A valine on a strand of the target, a chemotaxis signal transduction protein from Halobacteroidaceae, lies where a loop and neighbouring strands of a 79-residue minibinder converge. All structures and binding outcomes described here are computed, and none has been measured.

The target sequence is: MANTEQMIIFDIGNEKFGIRITRVHEIIRMKEITELPDTSEYFAGIINLRGDIISVIDLRRRFGVKSREDTDETRIIVVGFKGQDVGLIVDAVSEVLHIDPADIDDPPQSMVSIKNNYLIGIAKSEDDMINILDLDNLLESKEDIKIEK

The starting binder is: PKKKVENRFVALEDFSLEELEELAEKLKGKKGTAHLLIAKDGKLKAKEMSIEELVENLKKYYEASKKDIQIYLRVKPEQ

Computed backbone of the complex, before any changes:
Amino acid sequence: MANTEQMIIFDIGNEKFGIRITRVHEIIRMKEITELPDTSEYFAGIINLRGDIISVIDLRRRFGVKSREDTDETRIIVVGFKGQDVGLIVDAVSEVLHIDPADIDDPPQSMVSIKNNYLIGIAKSEDDMINILDLDNLLESKEDIKIEK
Amino acid sequence: PKKKVENRFVALEDFSLEELEELAEKLKGKKGTAHLLIAKDGKLKAKEMSIEELVENLKKYYEASKKDIQIYLRVKPEQ
């Protein structure tokens, strides 16, 4: 019996992150983002996606080097959370992997304190260390998402 | 090719027909694995196939990507 999960692997700087493919609704190119006042530095703003307004979080600011430039490979990963779509800006979508949950190790203590428990764990695939992202914990953070009224 | 499909997922809709034909020719006869990410109706699915199978069906996927279906491609040729 296969007991692996399909993960979408994406890049932020030189680090690789993964989320379950079942959490992803679509992947789009960068769109014009409408910035909002009085939001966290990680909240990029909102976009109009086929008539729906969705909030966009800049994961490059959350987990990477600040002031990352957009490139032709920059993507917004659209995920669902509590009946709403949320966009996640990443540097590239690089791979799809099957990851056995048993191969996901606890993150190092120092990483937990810095990234504030937004990781489920760390997986190794070939020569890469992949940070498995805890989307629900990330998206419940009030500092990173401005929820409508 | 101008698109870096060996390193990351690239949207098929971003290819011109000329770029698509160049990719098919570059991949012709190569061994390896290809992945498609297909977004339709709010769901993303991955499909794995050989590079040979990809080349045989590349135009079909390209035509589908011109409709309401988002398709992303990555290839991993063998050494």
């Amino acid at each position: 019996m296969a007991n692996t999960e399909q993960m979408i692997i994406f890049d932020i700087g030189n680090e690789k992150f993964g989320i379950r493919i079942t959490r992803v609704h679509e992947i789009i190119r960068m769109k014009e983002i409408t910035e909002l006042p009085d939001t966290s530095e990680y909240f990029a703003g909102i976009i109009n996606l086929r008539g729906d307004i969705i909030s966009v979080i800049d994961l490059r600011r959350r987990f990477g080097v600040k002031s990352r430039e957009d490139t032709d490979e920059t993507r917004i990963i659209v995920v669902g959370f509590k009946g709403q779509d949320v966009g996640l800006i990443v540097d590239a979508v690089s791979e799809v992997l099957h990851i056995d949950p048993a191969d996901i190790d606890d993150p190092p203590q120092s990483m937990v304190s810095i990234k504030n428990n937004y990781l489920i764990g760390i997986a190794k695939s070939e020569d890469d260390m992949i940070n498995i992202l805890d989307l629900d914990n990330l998206l419940e953070s009030k500092e990173d998402i401005k929820i409508e009224k | 090719p101008k698109k870096k499909v060996e390193n990351r997922f690239v949207a098929l809709e971003d290819f011109s027909l000329e770029e698509l034909e160049e990719l098919a020719e570059k991949l012709k006869g190569k061994k390896g694995t290809a992945h498609l990410l297909i977004a339709k109706d709010g769901k993303l699915k991955a499909k794995e196939m050989s590079i040979e199978e990809l080349v045989e069906n590349l135009k079909k996927y390209y035509e589908a990507s011109k409709k309401d279906i988002q398709i992303y491609l990555r290839v991993k040729p063998e050494q």

That valine, Val96, meets the binder's Phe9, Leu37 and Ala46. Nearby, binder Leu44 rests against target Ile8, Ile21, Val24 and Ile27. Around these nonpolar contacts, salt bridges join binder Arg8 to target Glu73, Asp14 to target Arg29, and Arg74 and Lys76 to target Glu95. Each variant is compared with the working design, the best so far, initially the starting binder.

Computationally, the binder carrying R8S and F9M binds less well than the working design. In the binder's loop, serine gives up the salt bridge to target Glu73, while methionine keeps the backbone hydrogen bond to target Val93 but loses packing against Ser94 and Val96. Either loss could matter.

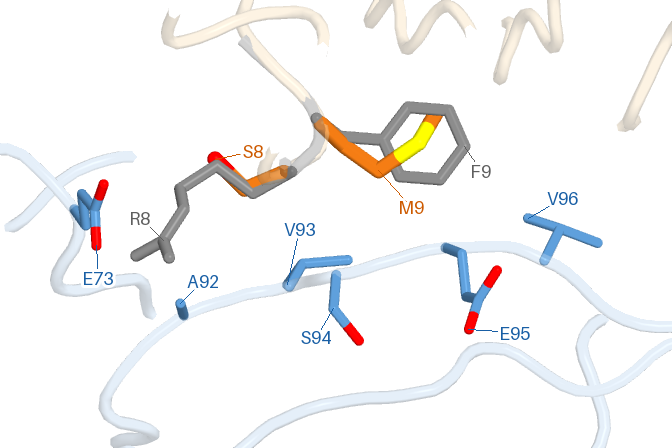
R8S and F9M near target Glu73 and Ala92 to Val96, with old side chains gray, new ones orange and target residues blue. Throughout, dashed lines are the polar contacts of just the one model drawn; the description keeps to bonds found in a majority of the models.

There is reason to expect that F9D with K45T makes binding much weaker. No reliable pose emerges. Lys45, on the binder's second strand, only grazes target Ile21, so the likelier cause is replacing the ring lying along target Val93 to Val96 with a small, charged group.

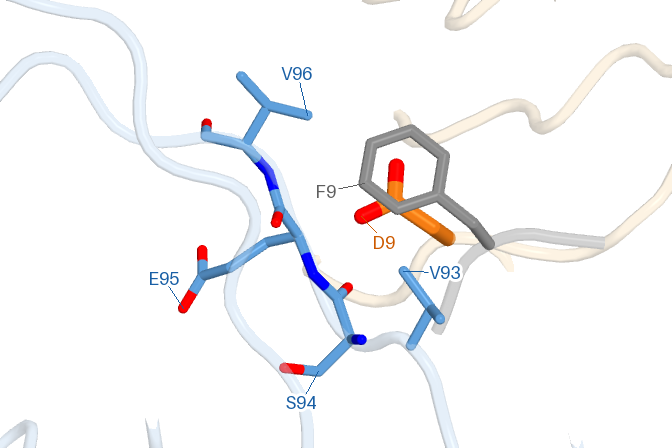
F9D beside target Val93 to Val96.

Assessed for binding, the L37Q and K45H variant is predicted to fall far below the working design. It cannot be placed with confidence. Leu37, on the first strand, contacts target Ile8 and Val96, a nonpolar surface that probably suits glutamine's amide poorly.

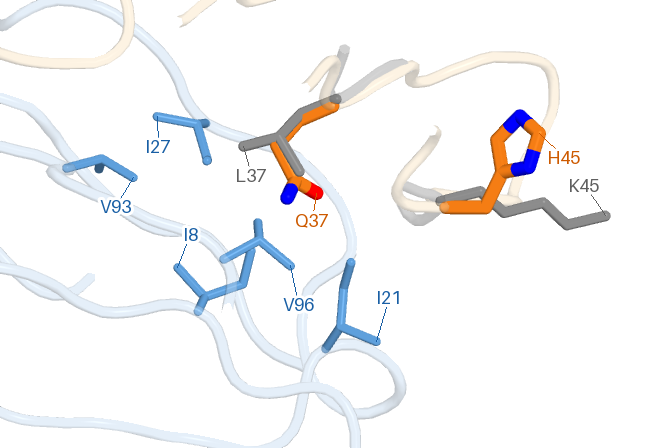
L37Q and K45H, laid onto the earlier pose, near target Ile8, Ile21 and Val96.

The K4R and Q70N mutant looks like an improvement in the predictions. Both are loop positions, and residue 4 still only brushes target Glu73. The shorter Asn70 trades a hydrogen bond to target Glu26 for one to the backbone of Ile27, while binder Glu13 and Tyr72 gain packing against target Arg29 and Arg75, respectively. A closer fit may explain the gain, though neither mutation is isolated. Both are carried forward.

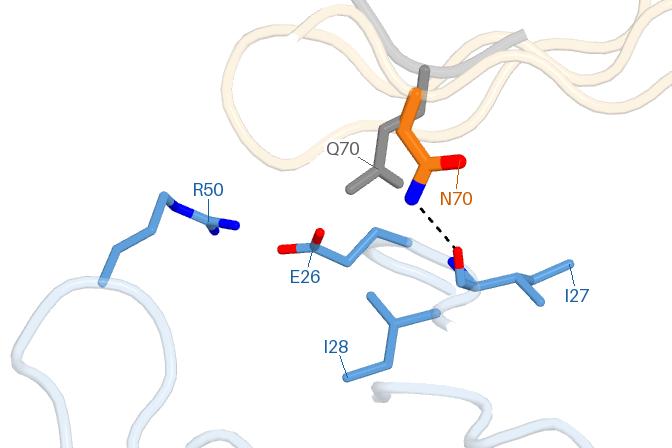
Q70N beside target Glu26, Ile27 and Ile28.

As modelled, the binder carrying L37F and N70L compares very unfavorably with the working design. Its placement is uncertain. Leucine's side chain cannot hydrogen bond to target Ile27, and phenylalanine may crowd target Ile8 and Val96.

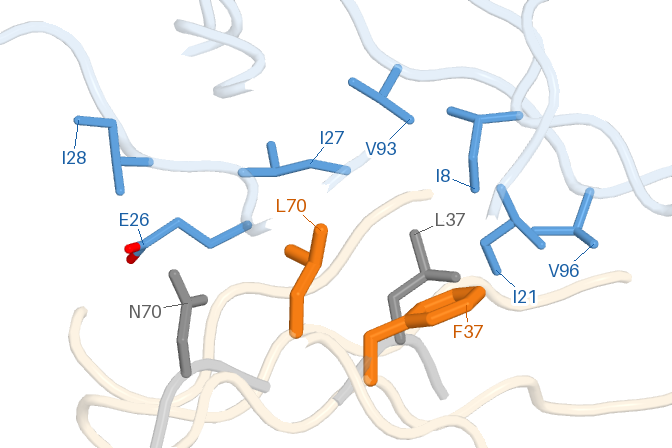
L37F and N70L, laid onto the earlier pose, near target Ile8, Ile27 and Val96.

R4W with L37M is expected to weaken binding greatly. A bulky ring replaces the arginine near target Glu73, and a flexible chain replaces the branched leucine against target Ile8 and Val96. Without a dependable pose, the contacts cannot explain the loss.

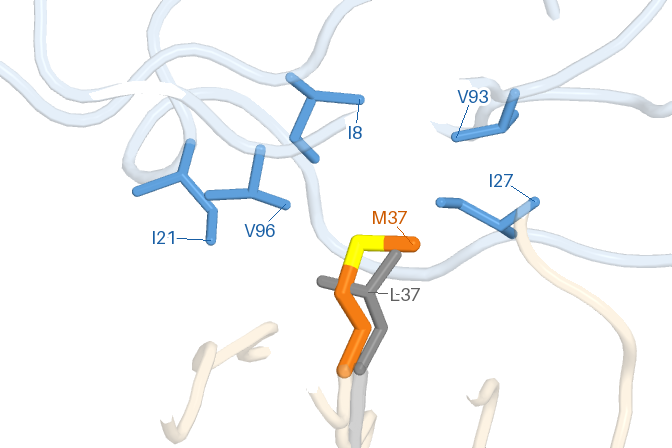
L37M among target Ile8, Ile27, Val93 and Val96.

For the R4K and L44I variant, computed binding is far weaker than for the working design. No convincing complex forms. Lys4 merely restores the starting residue, which casts suspicion on the second strand's Ile44. Isoleucine branches closer to the backbone and may disturb leucine's packing or its backbone hydrogen bond to target Val24.

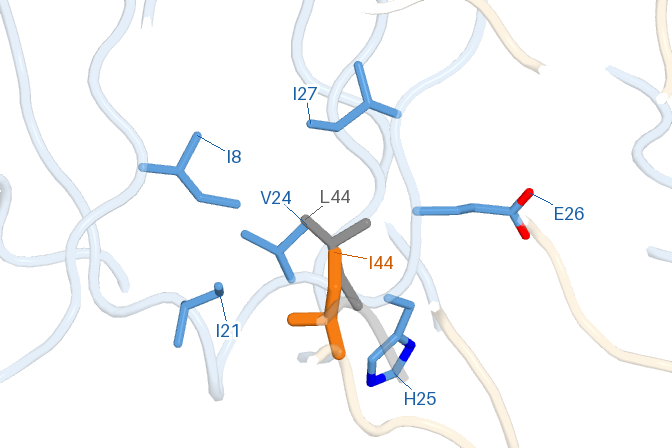
L44I among target Ile8, Ile21, Val24 and Ile27.

The L44Y and K45R mutant looks like a large step backward in predicted binding. Its pose is unresolved. Arginine preserves the charge at a marginal contact, whereas tyrosine is plausibly too large for leucine's place among target Ile21, Val24 and Ile27.

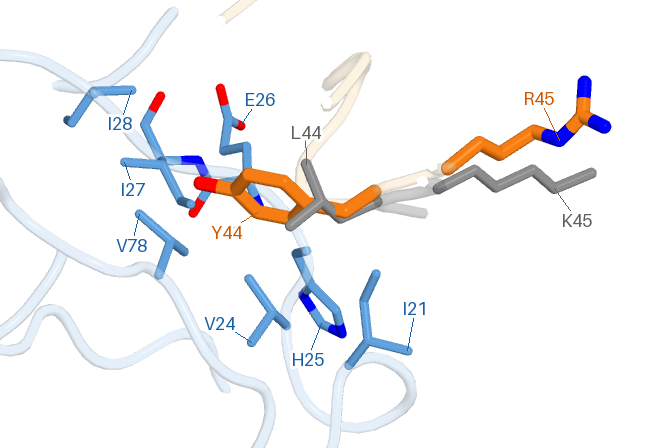
L44Y and K45R, laid onto the earlier pose, near target Ile21, Val24 and Ile27.

Computationally, the binder carrying H35Q and Y72H binds better than the working design. On the first strand, His35 has no steady partner, but Gln35 packs against target Val96 and hydrogen bonds to its backbone. On the third, His72 retains tyrosine's packing while exchanging a hydrogen bond to the backbone of target Ile27 for one to Arg75. The gains apparently outweigh losing Leu44's hydrogen bond to target Val24 and Lys76's salt bridge to target Glu95. Both mutations are kept.

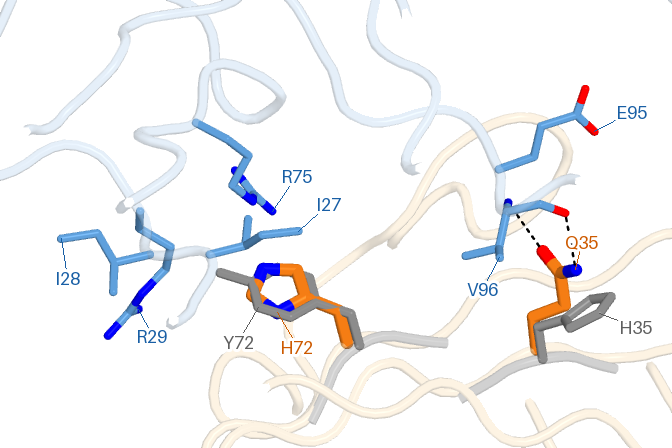
H35Q and Y72H with target Ile27, Arg75 and Val96.

There is reason to expect much weaker binding from L44V with A46S. The shorter Val44 no longer reaches target Ile8 or Ile27, touching His25 and Glu26 instead. Further along the strand, Ser46 adds a hydrogen bond to target Gln6, which seems insufficient to repay the lost hydrophobic contact.

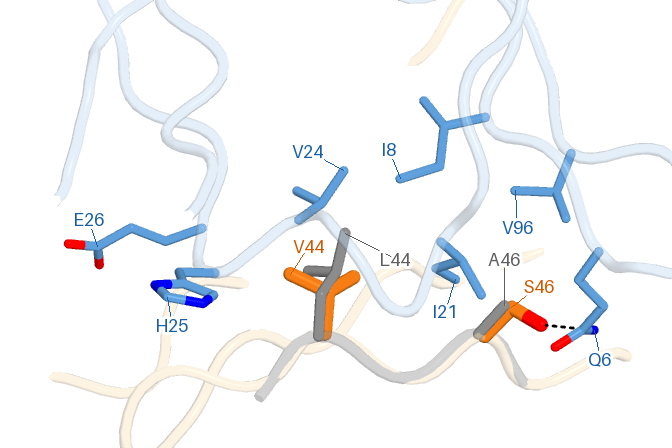
L44V and A46S with target Gln6, Ile8, Val24 and Val96.

When the F9R and L37V variant is assessed, its predicted binding is far poorer. No trustworthy pose is found. Arginine puts charge where the ring meets target Val93 and Val96, and valine may be too short to reach target Ile8.

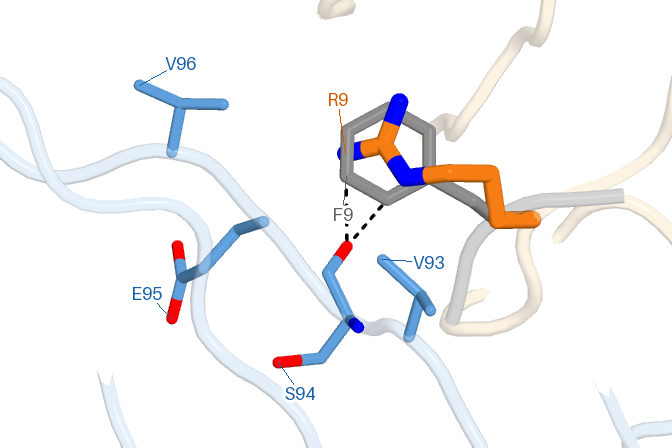
F9R beside target Val93 to Val96.

The E13D and L37W mutant looks, by calculation, like a major setback. Its position on the target is undetermined. Aspartate shortens a loop side chain paired with target Arg29, while tryptophan probably overfills the space beside target Ile8 and Val96.

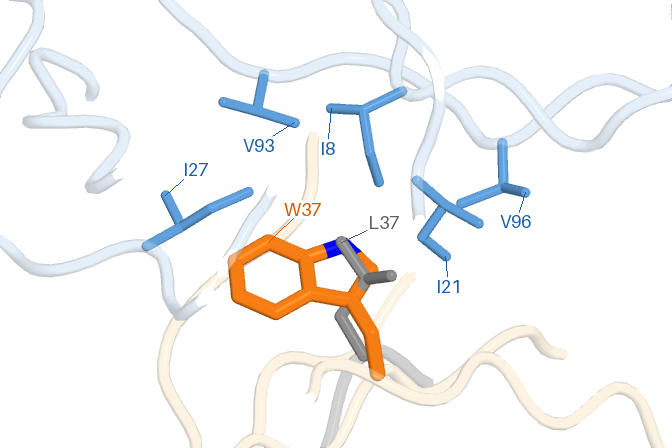
L37W among target Ile8, Ile27 and Val96.

As modelled, the binder carrying F9Y and E13D compares unfavorably with the working design. Tyr9 preserves phenylalanine's contacts, but binder Gln35 loses its hold on target Val96. Asp13 keeps the salt bridge to target Arg29 without the packing. Since E13D permits a pose here, tryptophan is the likelier source of the preceding collapse.

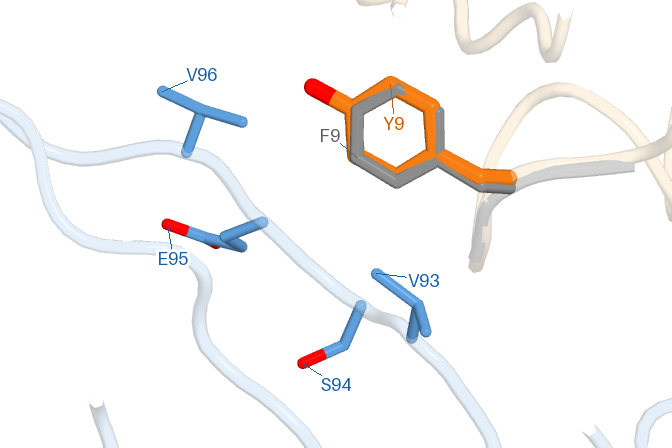
F9Y beside target Val93 to Val96.

Q35E with G42Y is expected to make binding much weaker. Tyr42, in a loop, gains packing against target His25, but Glu35 scarcely reaches target Val96, and binder Arg74 loses its salt bridge to target Glu95. Glutamate lacks glutamine's hydrogen bond donor, which may explain why the bond to Val96 disappears.

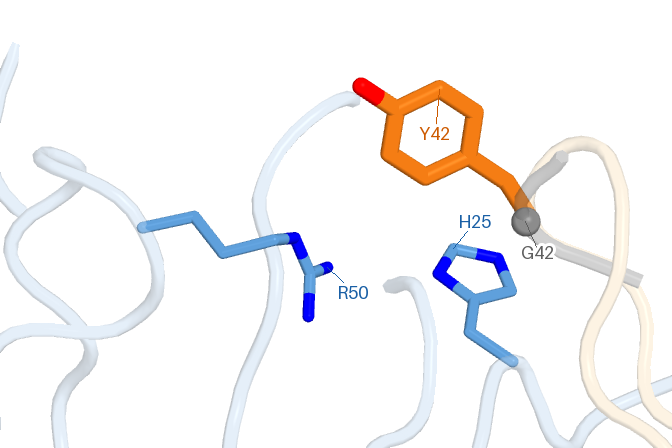
G42Y near target His25 and Arg50.

For the R8K and L37M variant, computed binding is weaker than for the working design. Lys8 stays positive yet loses the salt bridge to target Glu73. Met37 keeps target Val96 but shifts from Ile8 toward Ile27 and Val93. Methionine can therefore be accommodated, though preserving charge and hydrophobicity seems insufficient without the original shapes.

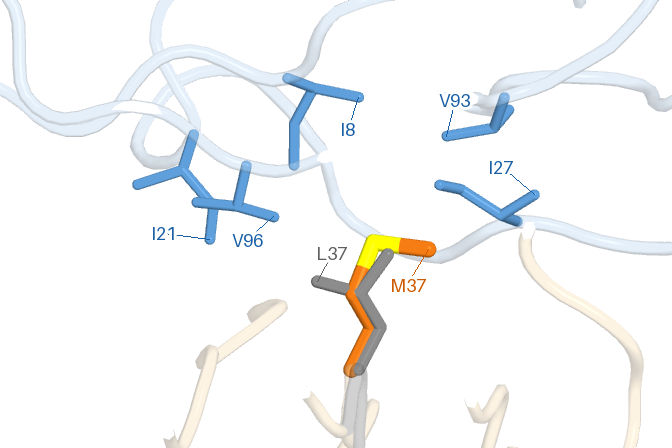
L37M with target Ile8, Ile27, Val93 and Val96.

The N7E and K43E mutant looks like a step forward in predicted binding. Like their predecessors, both residues only skim the target, the loop's Glu7 near Ser94 and the second strand's Glu43 near His25. Elsewhere, binder Lys76 regains its salt bridge to target Glu95, Arg74 loses packing there, and Arg8 regains contact with target Ala92. The mutated residues' own contacts do not explain the gain, which may be indirect. Both join the working design.

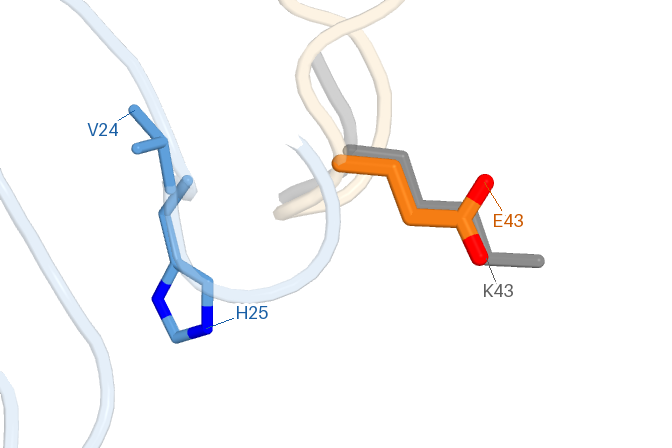
K43E beside target Val24 and His25.

Computationally, the binder carrying E13Y and E48S binds less well than the working design. Tyr13 forfeits the packing and salt bridge with target Arg29, while Ser48, on the second strand, loses only a faint contact with target His98. The missing charge pair is the more plausible cause.

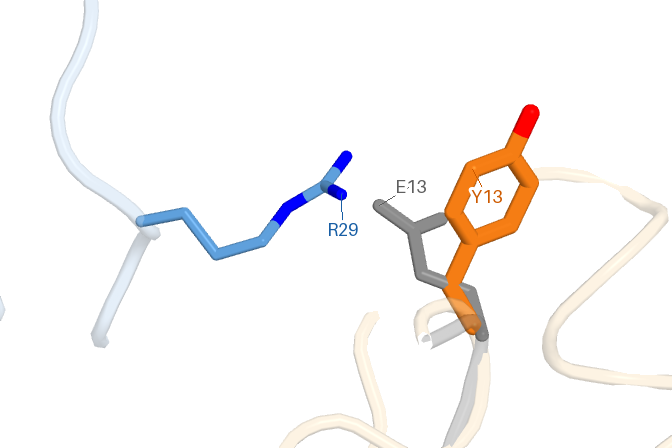
E13Y beside target Arg29.

The best design overall carries K4R, N7E, H35Q, K43E, Q70N and Y72H. It has a confidently modelled interface and is predicted to bind far better than the starting binder.

Its sequence is: PKKRVEERFVALEDFSLEELEELAEKLKGKKGTAQLLIAKDGELKAKEMSIEELVENLKKYYEASKKDINIHLRVKPEQ

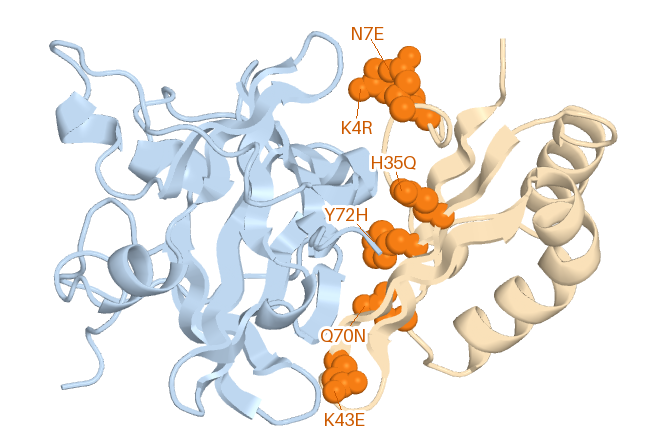
The final complex, with the target pale blue, the binder pale orange and side chains that differ from the start as orange spheres.

The predictions favor a closely fitted hydrophobic centre: Phe9 along target Val93 to Val96, Leu37 against target Ile8 and Val96, and Leu44 among target Ile8, Ile21, Val24 and Ile27. Phe9 and Leu44 also pair with the target's backbone. Every variant altering any of these positions fares worse, although each carries a second mutation.

Around this centre, they favor polar side chains that reach a partner, with Gln35 and Asn70 bonding to the target backbone at Val96 and Ile27, and His72 to target Arg75. Complementary charges complete the rim: Arg4 and Arg8 for target Glu73, Glu13 and Asp14 for target Arg29, and Lys76 for target Glu95. On this evidence, a binder should avoid polarity, extra bulk or altered branching at the centre, an acid at position 35, and changes that loosen the charge pairs at positions 8 and 13.